# Shaping a nanobody against a DUF5666 domain-containing protein

The target is a DUF5666 domain-containing protein: MPTRSIRSLLAPRSLASTLVCLALASVAWAHHGWSSYDANKVMKFDAELAQVRYRNPHAEVEVDYGGKRWLVILAPIRRMESRGLPSDALEVGKTVTIEGYPRSDGTAELRAERITVDGKTIELR

The starting nanobody, numbered sequentially along its chain: QVQLQESGGGLVQAGGSLRLSCKASGIILSIYDTTWYRQAPGKERELVALIDSGGEIITVDSVKGRFTISRDNVQNTVYLEMNNLKPEDTAVYYCNADTLDTPDSYWGQGTQVTVSS

In silico complex, binder last:
């Protein structure tokens, strides 16, 4: 009869650990608003697209600039489409101009105000 | 129908004060990031101050200590209190409400601020 007690004890601890992990994951997934970015440090540069993630909740690209890999936050897909920036406009290897604000905490992440693709500047706000 | 309506602009002498209002209808501003932008003739639109959905505030250095953004959730209105105004503050001031996670971005029509020397 001893083997059933061991299995019962493990199950409650596994569930408790899962709940704690979900709670911490929920906190870690807290949405970052514009206040996470330093509007006093405008960055504007040309860079080659290294990765493109054209999906909700917002499109993102990655670029190499200044010796770092930057994550660049663009805009929700429908906003970008309505302003003339469809998914096929952003391809790996294409050079774009990005203007935006870096994270205040020093993370290599930038929220774009605008992007220029093929000579056309798209406002992202 | 969503509308953002700016008001409170006008002509003032340098050193004067104005309070801009951005009153919203059709949305609840407290779930959006609300930003005051300004645009002077021949210049790009620039961010001035922002209050996010969590109540966190950014004010750019050029107006820090002179301009204060605030939100009144009962009136569904965001304010920009502008003190010690300078001719360099002359611009059309626009209110924007958006989020990172929804396609909606709402703009007011703007209010003119003119600061004479």
């Amino acid at each position: 009869m001893p083997t059933r007690s061991i299995r019962s004890l493990l199950a409650p601890r596994s569930l408790a650990s899962t709940l704690v992990c979900l709670a911490l994951a929920s906190v870690a997934w807290a949405h970052h608003g514009w206040s996470s970015y330093d509007a006093n440090k405008v960055m504007k540069f040309d860079a080659e697209l290294a990765q493109v993630r054209y999906r909700n909740p917002h499109a993102e690209v990655e670029v190499d600039y200044g010796g770092k890999r930057w994550l660049v936050i663009l805009a929700p897909i429908r906003r970008m489409e309505s302003r003339g920036l469809p998914s096929d406009a952003l391809e790996v290897g294409k050079t774009v101009t990005i203007e935006g604000y870096p994270r205040s905490d020093g993370t290599a992440e930038l929220r774009a105000e605008r992007i220029t693709v093929d000579g056309k500047t798209i406002e992202l706000r | 129908q969503v509308q953002l309506q700016e008001s409170g602009g006008g002509l003032v002498q340098a050193g004067g004060s104005l309070r801009l209002s951005c009153k919203a209808s059709g949305i609840i501003l407290s779930i959006y990031d609300t930003t005051w932008y300004r645009q002077a003739p021949g210049k790009e639109r620039e961010l001035v101050a922002l209050i996010d959905s969590g109540g966190e505030i950014i004010t750019v250095d050029s107006v820090k200590g002179r301009f204060t953004i605030s939100r009144d959730n009962v009136q569904n209105t965001v304010y920009l209190e502008m003190n010690n105004l300078k001719p360099e503050d002359t611009a059309v001031y626009y209110c924007n409400a958006d989020t990172l996670d929804t396609p909606d971005s709402y703009w007011g029509q703007g209010t003119q601020v003119t600061v004479s020397s």

All structures and binding effects described here are computer predictions, not laboratory measurements.

## The contacts around target W34, S35 and R79

What does D33L/D52T/T99I/P103S do? Binder D33 rests against target W34, D52 hydrogen-bonds to target S35, and the T99 and P103 backbones bond to target R79. The candidate ranks far lower than its parent, the starting design. Those hydrogen bonds disappear, which probably outweighs gains such as a bond from S103 to target R78.

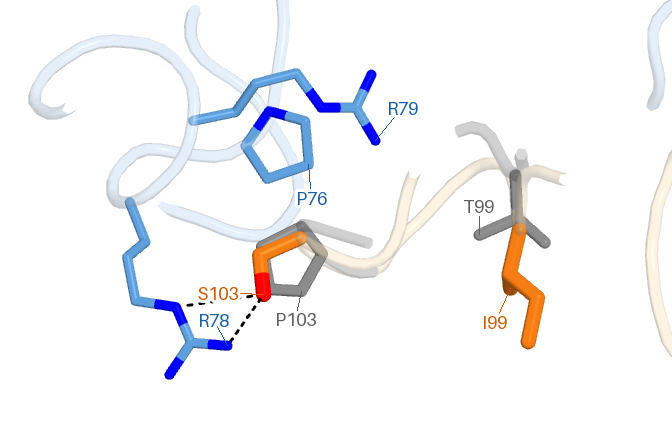
P103S and T99I near target R78 and R79, with old side chains gray, new ones orange and target residues blue. In every panel, a dashed line is a polar contact in that particular model; the description keeps to bonds found in a majority of the models.

What about D33K alone, reversing the charge beside target W34? This mutation is predicted to weaken binding sharply, and no reliable pose emerges. Lysine may be repelled by the nearby target arginines R111 and R125.

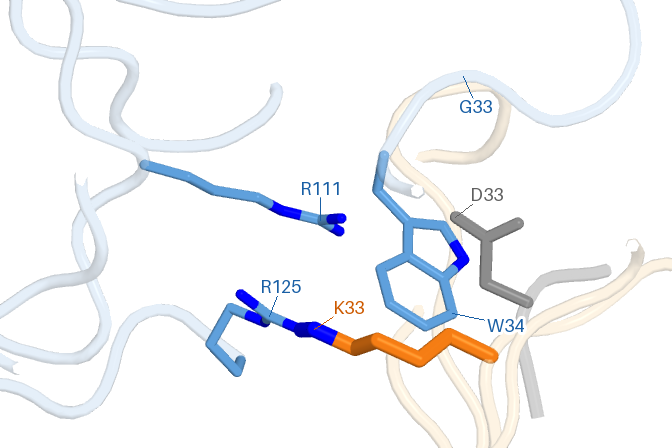
D33K beside target W34, R111 and R125.

How does D33E/T34V/I58K/D98Q fare? Binder D33 and I58 touch target W34 and S35, T34 has no stable contact, and D98 forms salt bridges with target R79, R111 and R125. It ranks lower. E33 and K58 gain hydrogen bonds, and Q98 still bonds to target R79, but a neutral amide cannot form salt bridges, which is the likely cost.

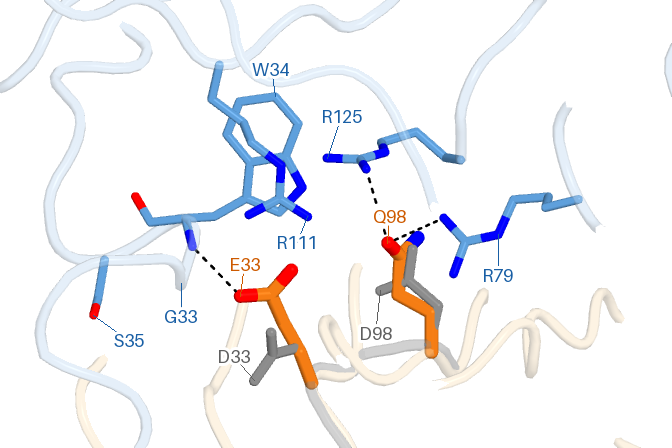
D98Q and D33E near target W34, R79 and R125, with the parent overlaid on the new pose.

And D33E/I58L/T102D, at residues meeting target W34, S35 and R79, respectively? Predicted affinity is essentially unchanged, so the parent stays. E33 adds a hydrogen bond to target W34, while binder T35 and Y37 lose theirs to target R125. Gains and losses may cancel.

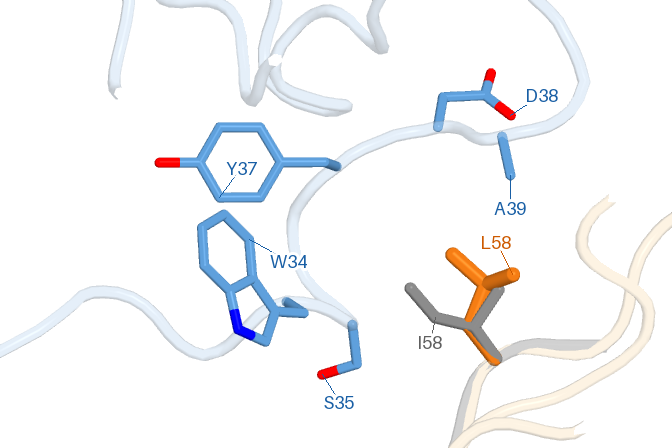
I58L near target S35, with the parent overlaid on the new pose.

What follows from I58V/D98Q/T102E/P103R? Binder I58 touches target S35, D98 pairs with the three arginines, and the T102 and P103 backbones hold target R79. Expected affinity falls steeply, leaving the pose uncertain. Removing an acid at 98 and adding arginine at 103 plausibly both suit this positive surface poorly.

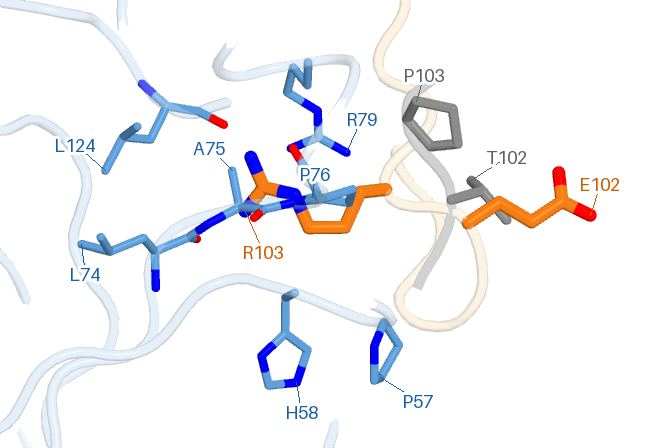
P103R and T102E near target P76 and R79, overlaid on the parent's pose.

How does D33P/D52P/I58V affect the trio contacting target W34 and S35? The candidate ranks lower. P52 loses contact, while P33 and V58 only graze target G33 and A39. Proline lacks a polar side chain and restricts the backbone, either of which could loosen this patch.

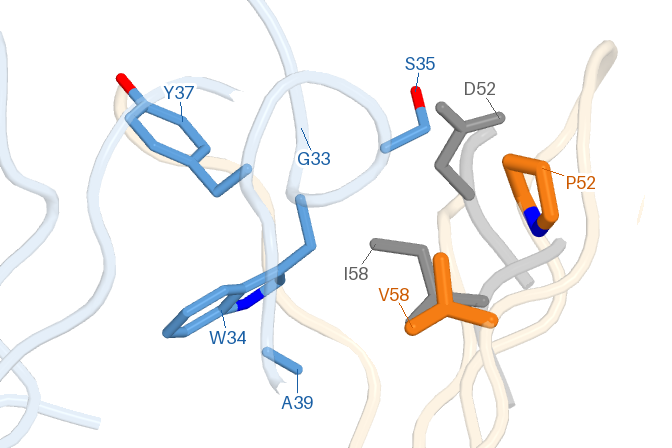
I58V and D52P near target S35 and A39.

Where does E56R/I58L/T102D land? Binder E56 brushes target S35, I58 lies against it, and the T102 backbone bonds to target R79. It ranks far lower, with no dependable pose. Since I58L and T102D are tolerated alongside D33E, suspicion falls on the new arginine.

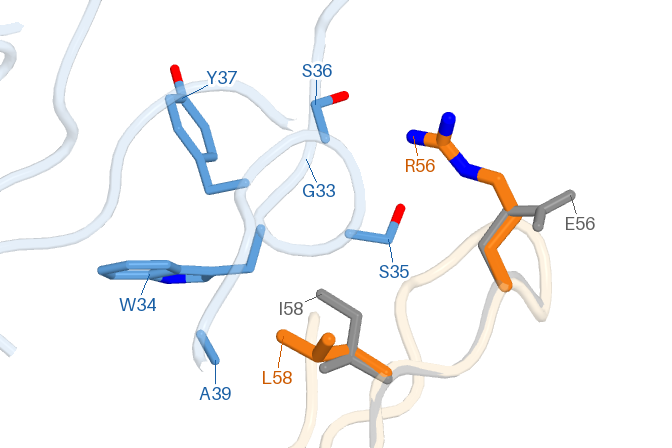
E56R and I58L near target S35, overlaid on the parent's pose.

What does E56S make of that same glancing contact with target S35? It is predicted to strengthen binding, and this candidate becomes the parent. Serine still only skims the target, while binder W107 gains a hydrogen bond to the target R125 backbone. The local contacts do not explain the improvement.

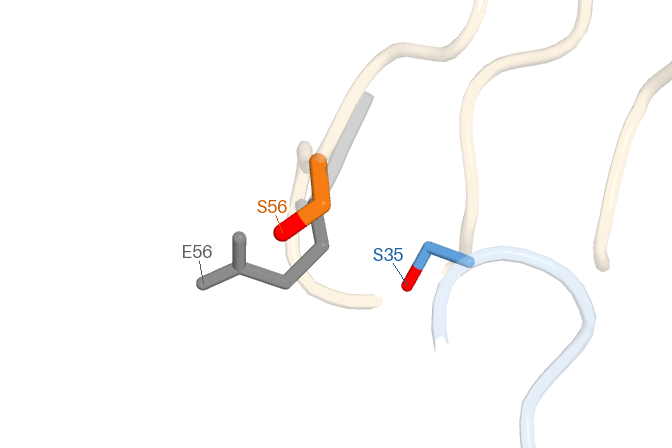
E56S beside target S35.

## The target's arginine cluster and the binder's CDR3 and CDR2

What happens with I58L/N96Q/D98Q? In this parent, I58 touches target S35, N96 hydrogen-bonds to target R125, and D98 engages target W34 and the three arginines. Predicted binding is much weaker, and the binder cannot be placed reliably. The missing charge at 98 is again a suspect, though it is not tested alone.

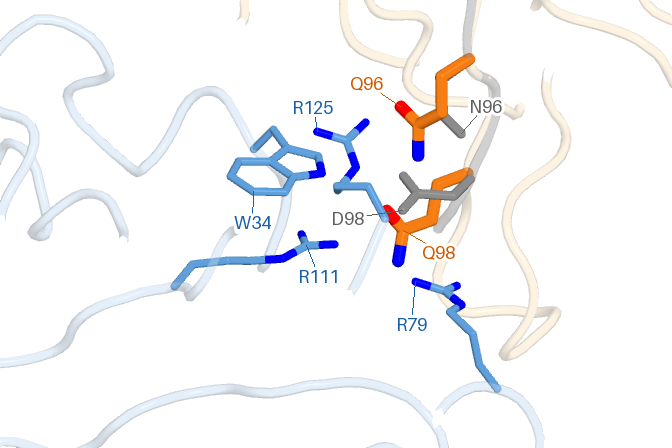
D98Q and N96Q near target R79, R111 and R125, overlaid on the parent's pose.

How about D33E/I58L/D98E/T102F? The old residues meet target W34, S35, the arginine cluster and R79, respectively. The combination is expected to enhance affinity, and all four mutations carry forward. E33 bonds to the target W34 backbone, while E98 lies against target R79 and keeps salt bridges to R79 and R125. L58 and F102 preserve existing contacts. Glutamate probably helps by offering the same charge with more reach.

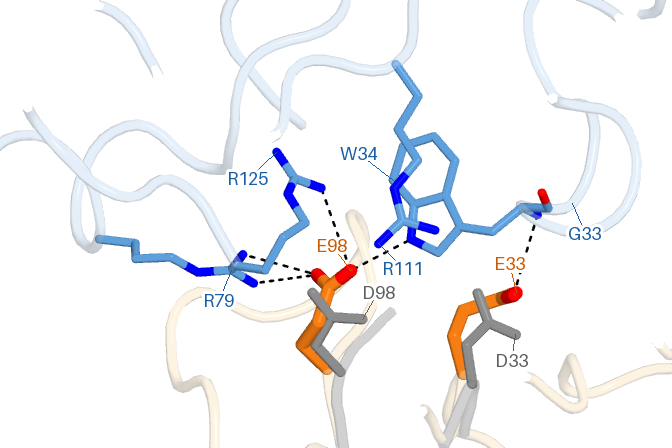
D98E and D33E near target W34, R79, R111 and R125.

What comes of L50M/D52T/S56T/I57A? Binder L50 nestles against target W34 and S35, D52 hydrogen-bonds to that serine, and S56 and I57 brush it. The candidate ranks far lower. None of the replacements holds a steady contact, suggesting that CDR2 loses its grip.

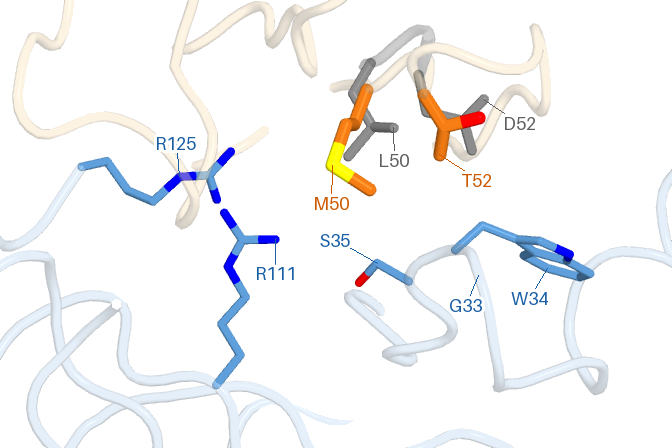
L50M and D52T near target W34 and S35.

What if L50D/D104G/S105K changes that leucine along with D104, which grazes target R79, and S105, which leans on it? A large drop in affinity is expected, and no trustworthy pose results. An acid against the target's tryptophan and a lysine beside its arginine could both be costly.

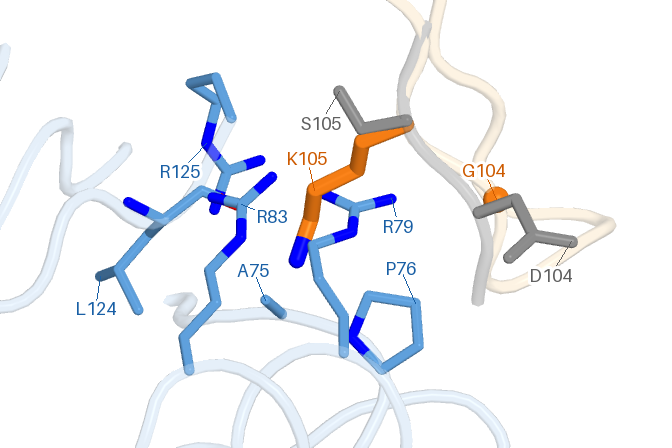
S105K and D104G near target R79 and R125, overlaid on the parent's pose.

What does the reversion E98D do, given that binder E98 contacts target W34, R79 and R125? It is predicted to weaken binding. Aspartate keeps both salt bridges but loses the hydrogen bond to target W34 and the close fit against R79. In this parent, length appears to matter even with the charge preserved.

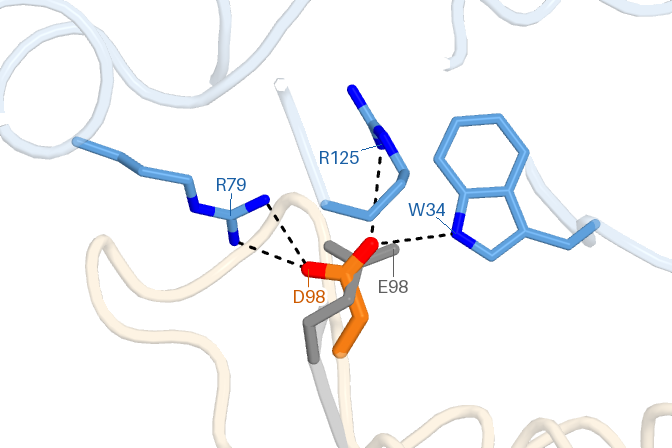
E98D among target W34, R79 and R125.

## CDR1 and its neighboring loops

How does E33K/S56G/T99L compare? Binder E33 bonds to the target W34 backbone, S56 skims target S35, and the T99 backbone bonds to target R79. It ranks far lower and has no clear pose. Lysine at 33 is the likeliest cause, given the result for D33K.

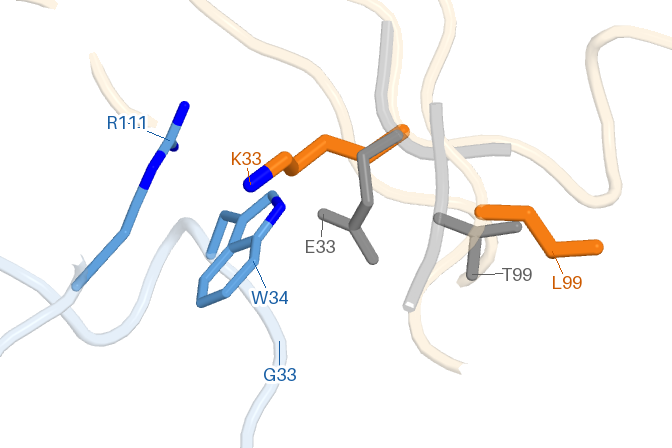
E33K and T99L near target W34 and R111, overlaid on the parent's pose.

And E33I/N96Q/F102K? Besides E33 at target W34, this changes N96, lightly touching target R125, and F102, whose backbone bonds to target R79. It is expected to reduce affinity greatly. I33 still touches the tryptophan, but the hydrogen bonds from 33 and 102 vanish, suggesting that nonpolar contact cannot replace them.

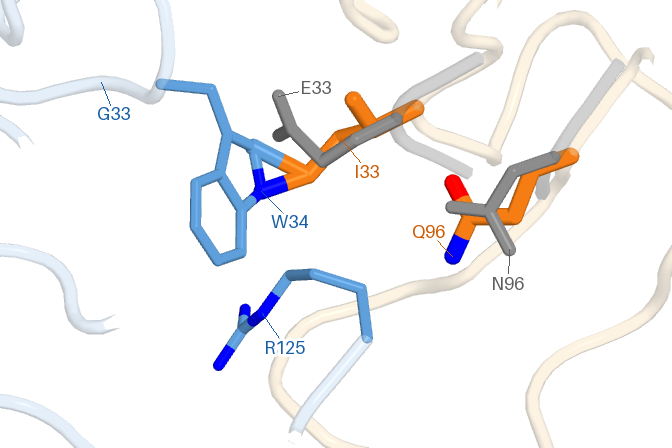
E33I and N96Q near target W34 and R125.

What is the effect of T34V/G54D/I57S? Binder T34 and G54 make no lasting contact, and I57 only grazes target S35. The candidate ranks higher and becomes the parent. The new residues hardly touch the target either, but binder D52 gains hydrogen bonds to the backbone of target W34 and S35. The benefit may be indirect, through loop shape, and no single mutation can be credited.

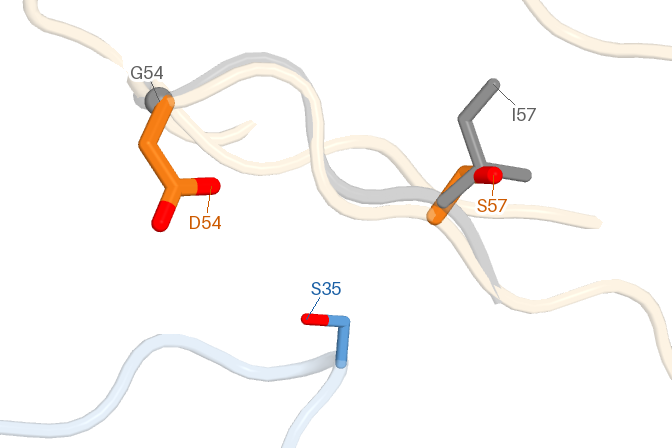
I57S and G54D near target S35.

Where does E33K/T35P/T99P/L100I lead? Binder E33 now forms a salt bridge with target R111, T35 and T99 bond to target R125 and R79, and L100 sits against target H58, I73 and R111. Predicted binding weakens drastically, with no credible pose. Lysine would turn an attraction into repulsion, and the prolines may distort the backbone.

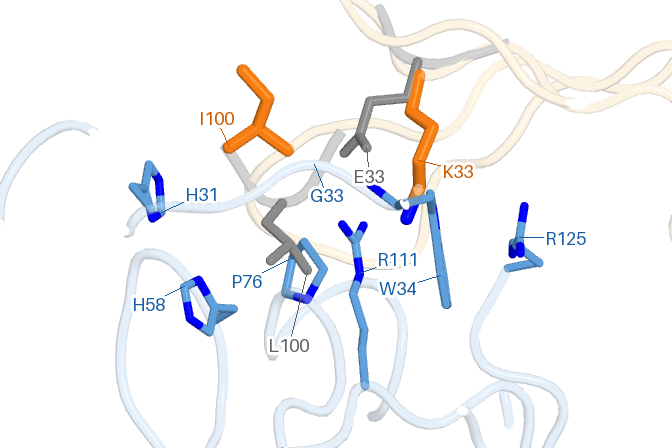
L100I and E33K near target W34, H58 and R111, overlaid on the parent's pose.

## The whole interface

The best design carries D33E/T34V/G54D/E56S/I57S/I58L/D98E/T102F and ranks far higher than the start: QVQLQESGGGLVQAGGSLRLSCKASGIILSIYEVTWYRQAPGKERELVALIDSDGSSLTVDSVKGRFTISRDNVQNTVYLEMNNLKPEDTAVYYCNAETLDFPDSYWGQGTQVTVSS

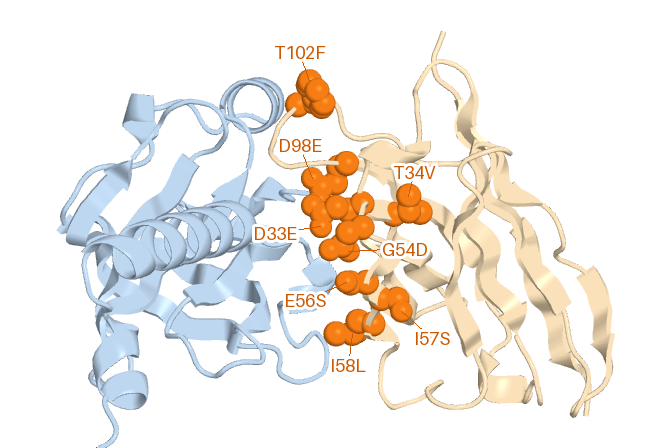
The final complex, with the target pale blue, the binder pale orange and mutated side chains as orange spheres.

The predictions favor acids facing target R79, R111 and R125. Glutamate suits binder positions 33 and 98, where it also reaches target W34, although its advantage over aspartate is isolated only at 98. Against target W34 and S35, the favored design keeps a nonpolar L50 and a hydrogen-bonding D52, with leucine or isoleucine acceptable at 58. Serine is preferred to glutamate at 56.

Binder backbone at 99, 102 and 103 holds target R79, so loop shape probably counts there, and 102 tolerates varied side chains. Polar binder residues T35 and Y37 bond to target R125, D61 bonds to target N40, and binder L47 and L100 supply nonpolar contact.

The clearest thing to avoid is lysine at 33. On the evidence of combined mutations, the predictions also disfavor other added positive charges at the interface, a neutral residue at 98, new prolines at contact positions, and replacing binder L50 or D52.